# Designing an antibody Fv against a Gordonia TY-Chap C-terminal domain-containing protein

The surface this Fv covers on its target, a TY-Chap C-terminal domain-containing protein from Gordonia, is mostly helical. A patch of alanines and valines lies beside a long stretch rich in aspartate and glutamate.

Target: MRHTQHADGAMNHLTTGRPTRADDAGLHDAPTGAARAISWFRTELEQLATLDAEAIARVLDSSRTDHAAMLSVIADCLDEAYEFDAEADEASIRGDDEHAQFCRQESAAWRATVTVLRIADTRLRGDPSSTRHIA

Starting Fv: VH: QVQLVQSGAEVKKPGASVKVSCKASGYSFLYHRMHWVRQAPGQGLEWMGRIDMIIRLIKYAPRLQDRVTMTRDTSTSTVYMELSSLRSEDTAVYYCARDDDERAIAYWGQGTTVTVSS VL: DVVMTQSPLSLPVTLGQPASISCKSSQSLLHRDGNTNLHWFQQRPGQSPRRLIYKVSNRSSGVPDRFSGSGSGTDFTLKISRVEAEDVGVYYCMQDRRFPDTFGQGTRLEIK

All structures and outcomes here are predictions, with no experiments behind them. Numbering runs sequentially along each chain rather than following an antibody scheme. Each design is compared with its parent, the best design so far.

## Heavy K59E + R103K

Heavy K59E + R103K is a much poorer predicted binder than the starting Fv. In the parent, heavy Lys59 (CDR-H2) forms a salt bridge with target Glu80, and heavy Arg103 (CDR-H3) pairs with target Asp76 and Asp79. The design cannot be placed reliably on the target. Repulsion from Glu80 is a plausible cause, though lysine may also be a poor stand-in for arginine's broad guanidinium group.

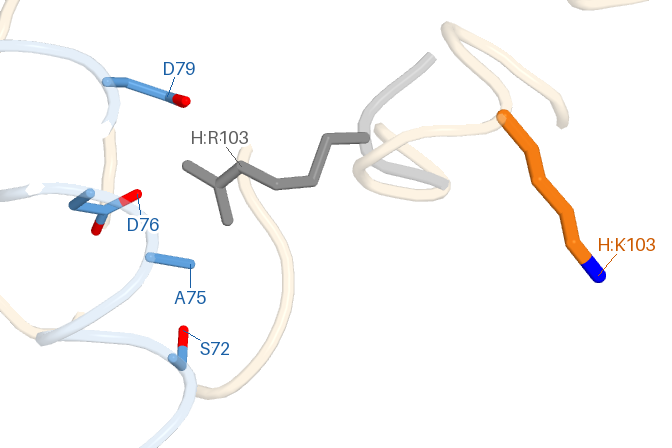
Heavy R103K is overlaid on the parent's pose near target Asp76 and Asp79, with the old side chain gray, the new one orange and target residues blue. The close-ups each come from a single predicted structure, whose polar contacts are dashed; the discussion ignores those that don't recur across predictions.

## Heavy R33D + R56Y

Heavy R33D + R56Y brings a large predicted loss. It gives up the salt bridges from heavy Arg33 (CDR-H1) to target Asp79 and from heavy Arg56 (CDR-H2) to target Glu54. No dependable pose emerges, so repulsion between the new aspartate and Asp79 is only an inference.

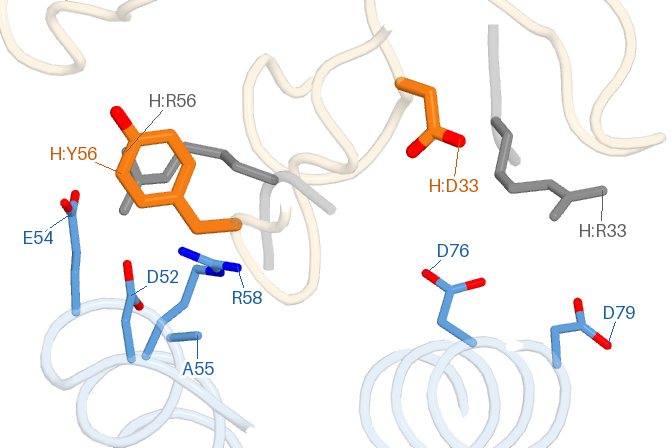
Heavy R33D + R56Y is shown with target Glu54, Arg58, Asp76 and Asp79.

## Heavy Y31F + I54S

Heavy Y31F + I54S ranks about level with the parent and is not kept. In CDR-H1, Phe31 loses the tyrosine's hydrogen bond to target Asp66 but still lies against it. In CDR-H2, Ile54 touches target Ala69 and Val73, whereas serine keeps Val73 and hydrogen-bonds to target Ser72. The pose shifts, and the new contacts may offset the lost ones.

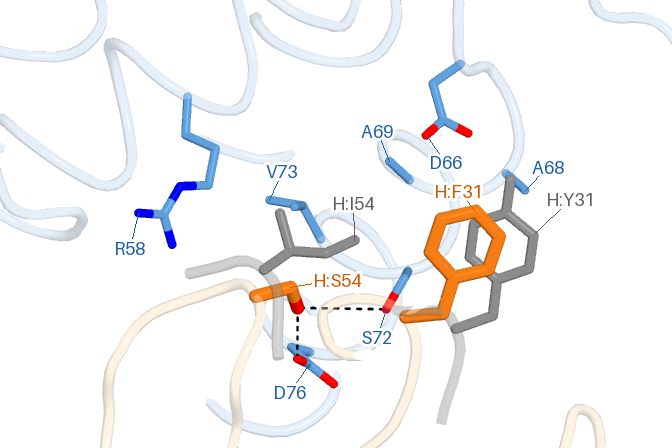
Heavy Y31F + I54S is shown with target Asp66, Ala69, Ser72 and Val73.

## Heavy I54V + L57D

With heavy I54V + L57D, the modelled interaction gets much weaker. The parent's heavy Leu57 (CDR-H2) rests against target Asp76 and Glu80, where another carboxylate would probably be repelled. Valine also offers less bulk to target Ala69 and Val73. The new pose is too uncertain to check either idea.

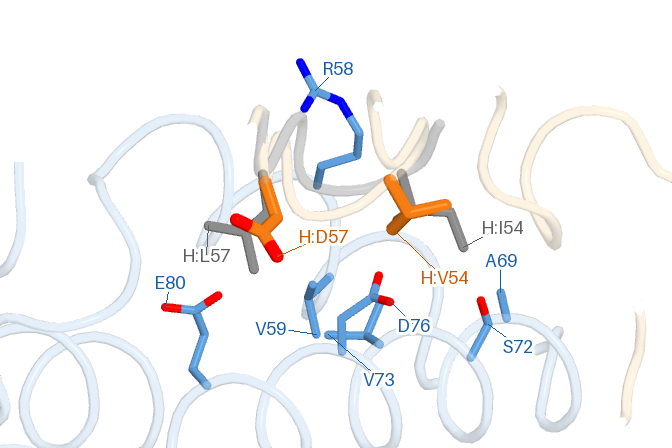
Heavy I54V + L57D is overlaid on the parent's pose beside target Ala69, Val73, Asp76 and Glu80.

## Heavy I54L + light F99L

Heavy I54L + light F99L is a better predicted binder and becomes the parent. Heavy Leu54 leaves target Ala69, stays on Val73 and adds a backbone hydrogen bond to target Arg58. The backbone of heavy Tyr31 also gains one to target Ser72. Light Leu99 (CDR-L3) preserves the phenylalanine's packing and backbone hydrogen bond with target Glu83. The new contacts are on the heavy chain, but either substitution could contribute.

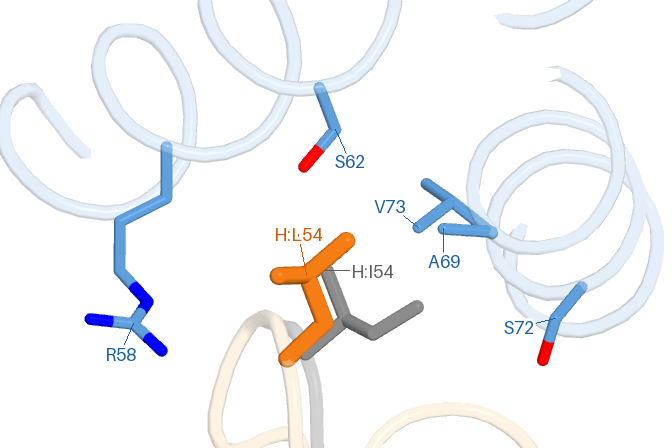
Heavy I54L is shown with target Arg58, Ala69, Ser72 and Val73.

## Heavy M53I + light R98K

The predicted effect of heavy M53I + light R98K is strongly negative. Light Arg98 (CDR-L3) forms salt bridges with target Glu83, Glu87 and Glu90. Lysine retains only Glu90, and light Leu99 loses its backbone bond to Glu83. Heavy Met53 (CDR-H2) merely grazes target Arg58, and isoleucine makes no lasting contact, although its branching might disturb the loop.

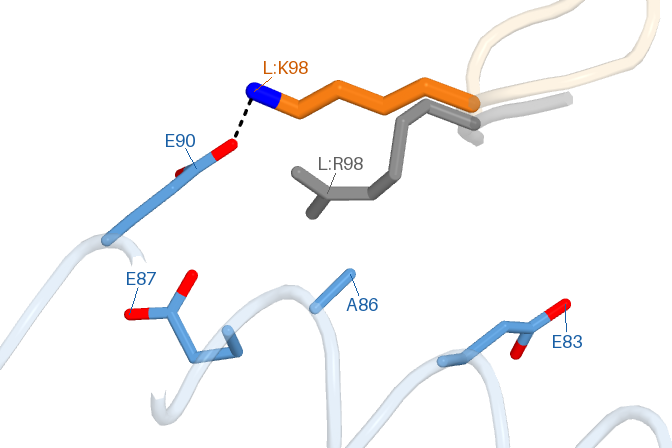
Light R98K is shown with target Glu83, Ala86, Glu87 and Glu90.

## Heavy M53P + R103G

Heavy M53P + R103G ranks far worse. Glycine removes heavy Arg103's packing against target Ala75 and Asp76 and its salt bridges to Asp76 and Asp79. Heavy Arg33 picks up Asp76, apparently without making up the difference. The proline stays clear of the target but could reshape CDR-H2.

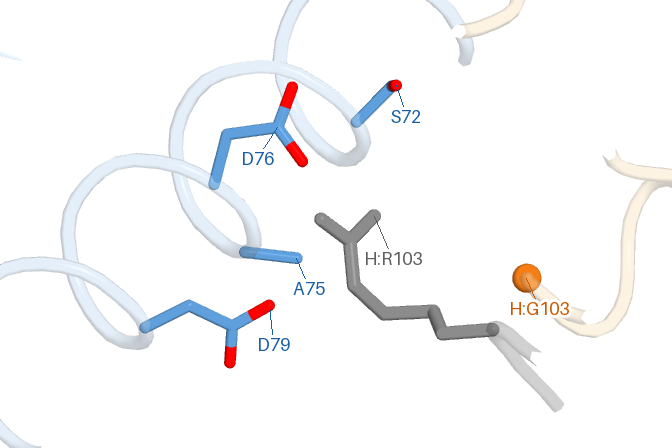
Heavy R103G is shown with target Ala75, Asp76 and Asp79.

## Heavy R56K + light N37K

Heavy R56K + light N37K gives a predicted gain, and both substitutions carry forward. Heavy Lys56 only brushes target Glu54, where arginine forms a salt bridge, and light position 37 (CDR-L1) has no lasting target contact before or after. Light Arg32 gains packing against target Tyr82, but the contacts do not really explain the gain. Extra positive charge may simply suit this acidic target.

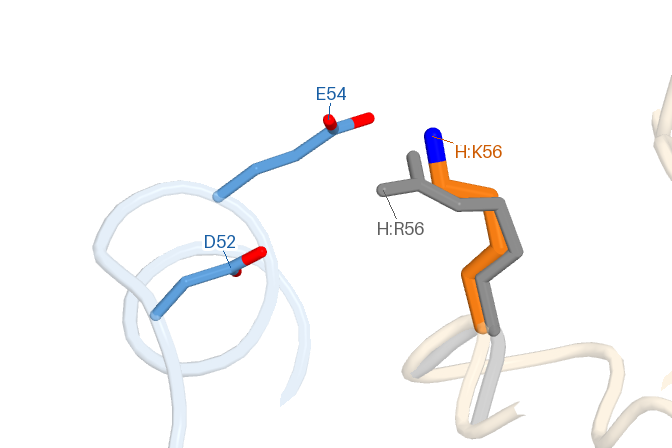
Heavy R56K is shown with target Asp52 and Glu54.

## Heavy R33G + R103M

Heavy R33G + R103M is a far poorer predicted binder than the new parent. It removes the heavy-chain arginines that pair with target Asp79, and no trustworthy pose remains. Methionine is long but uncharged, so lost charge pairing is a likely cause.

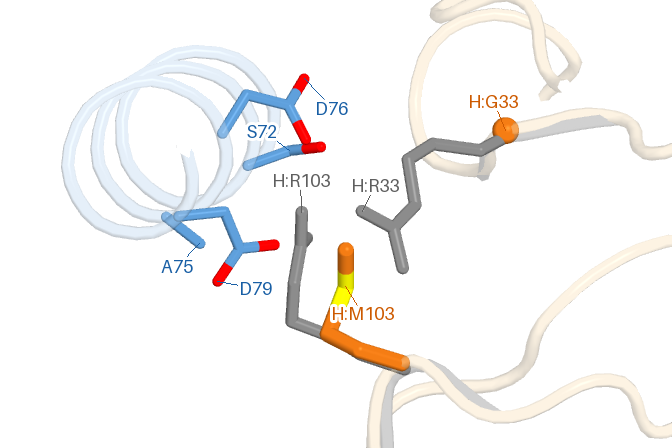
Heavy R33G + R103M is overlaid on the parent's pose near target Asp76 and Asp79.

## Heavy L54Y + light H31M

A large predicted loss follows heavy L54Y + light H31M. Heavy Tyr54 keeps leucine's contacts with target Arg58 and Val73, spreads onto Val59 and Ala69, and hydrogen-bonds to Ser62. Light Met31 (CDR-L1) touches target Tyr82 as histidine does, though light Arg32 loses that contact. These changes leave the size of the loss unexplained, a reminder that added contacts need not improve a design.

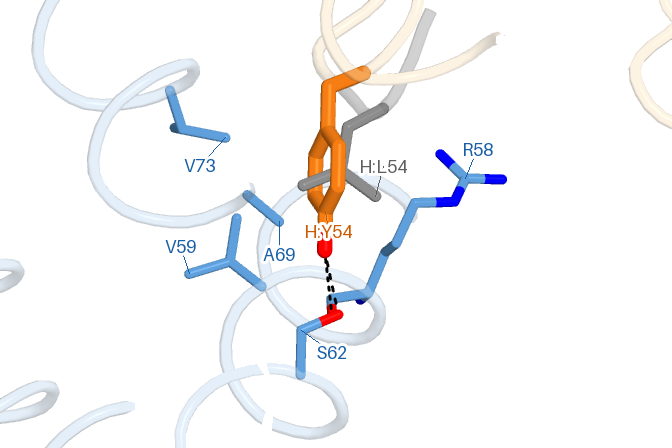
Heavy L54Y is shown with target Arg58, Val59, Ser62, Ala69 and Val73.

## Heavy I55L + light D101Y

Heavy I55L + light D101Y has a roughly neutral predicted effect, so the parent stays. Heavy position 55 (CDR-H2) trades target Ala55 and Val73 for Leu51, Asp76, Cys77 and Trp110. The pose shifts, and heavy Tyr31 loses target Asp66 and Ala68. Light position 101 (CDR-L3) goes from no lasting contact to skimming target Glu83. The gains and losses seem to cancel.

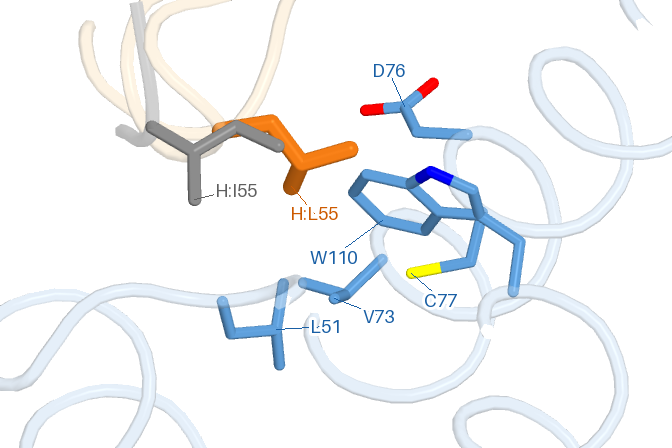
Heavy I55L is shown near target Leu51, Val73, Cys77 and Trp110, with the parent overlaid on the new pose.

## Heavy D52S + light R98S

Heavy D52S + light R98S leaves the modelled interaction about as strong and is not kept. Light Ser98 gives up the arginine's salt bridges to target Glu83, Glu87 and Glu90, while heavy Arg50 picks up Glu83. Heavy D52S (CDR-H2) removes a negative charge beside target Asp76. That relief may offset the lost bridges, or light Arg98 may matter less than its contacts suggest.

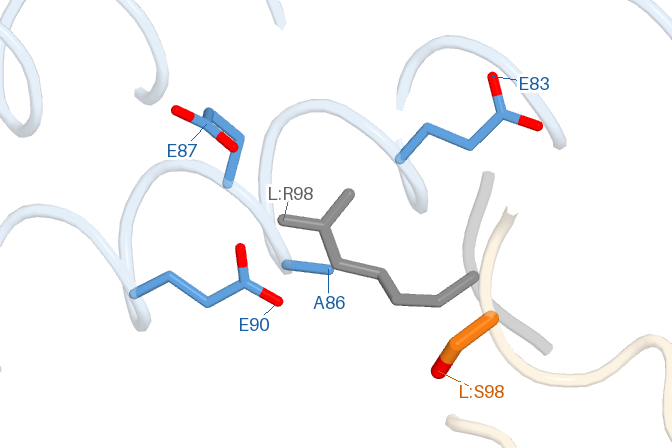
Light R98S is shown with target Glu83, Ala86, Glu87 and Glu90.

## Heavy Y31M + L57K

Heavy Y31M + L57K ranks much worse. Heavy Met31 lacks the tyrosine's contacts with target Asp66 and Ala68. Heavy Lys57 lies against target Glu80, as leucine does, without forming a salt bridge. The pose shifts and heavy Ile55 leaves target Ala55 and Val73, so disrupted nonpolar packing may be responsible.

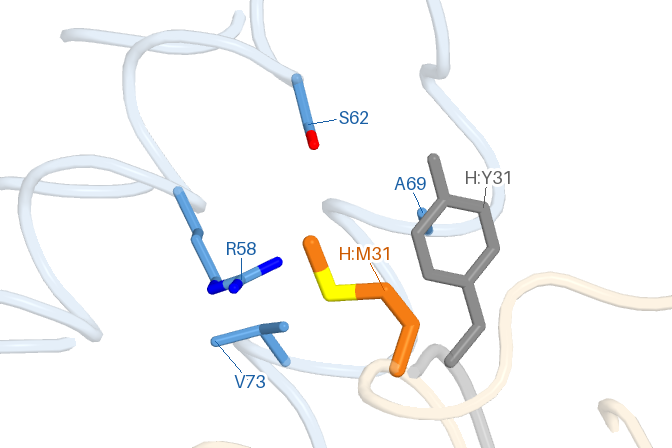
Heavy Y31M is shown near target Ala69 and Val73, with the parent overlaid on the new pose.

## Light R32P + R98K

Light R32P + R98K is a poorer predicted binder. In CDR-L1, Pro32 keeps the arginine's contact with target Tyr82 but loses its packing against Asp85 and its salt bridge to Asp89. Light Lys98 again pairs only with target Glu90. Heavy Arg50 and Lys59 take up target Glu83, which appears to be insufficient compensation.

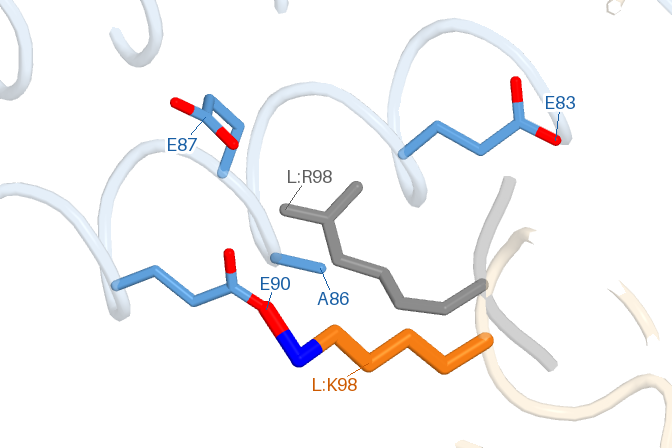
Light R98K is shown beside target Glu83, Glu87 and Glu90.

## What this target wants from a binder

The best design carries heavy I54L + R56K and light N37K + F99L. It is a far better predicted binder than the starting Fv, with a confidently modelled interface.

Final Fv: VH: QVQLVQSGAEVKKPGASVKVSCKASGYSFLYHRMHWVRQAPGQGLEWMGRIDMLIKLIKYAPRLQDRVTMTRDTSTSTVYMELSSLRSEDTAVYYCARDDDERAIAYWGQGTTVTVSS VL: DVVMTQSPLSLPVTLGQPASISCKSSQSLLHRDGNTKLHWFQQRPGQSPRRLIYKVSNRSSGVPDRFSGSGSGTDFTLKISRVEAEDVGVYYCMQDRRLPDTFGQGTRLEIK

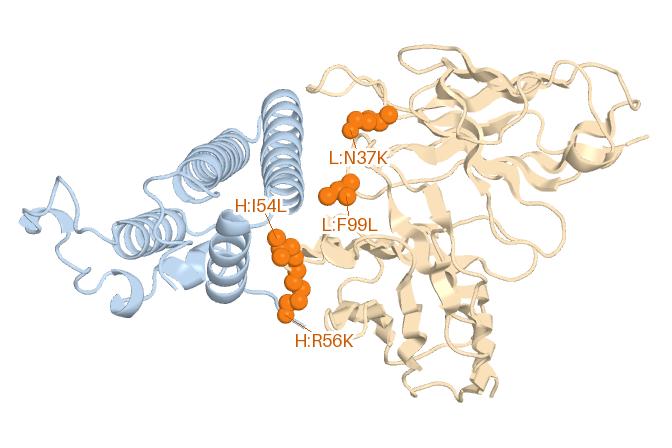
The whole final complex is shown with the target pale blue, the binder pale orange and the side chains that differ from the start as orange spheres.

The predictions favor positive side chains along the target's acidic helix: heavy Arg33 at Asp79, heavy Arg103 at Asp76 and Asp79, heavy Lys59 at Glu80 and light Arg32 at Asp89. At light 98, designs with arginine rank above those with lysine, although serine is tolerated alongside heavy D52S.

For packing, they favor medium-sized aliphatic residues at heavy 54, 55 and 57 and light 99, plus an aromatic ring at heavy 31. Serine is also tolerated at heavy 54 in the pairing tried.

The changes to avoid, on this evidence, are acidic residues at heavy 33, 57 or 59, lysine at heavy 57, tyrosine at heavy 54, and replacement of heavy Arg103 or Met53. Every substitution comes with a partner, so each of these single-position preferences remains an inference.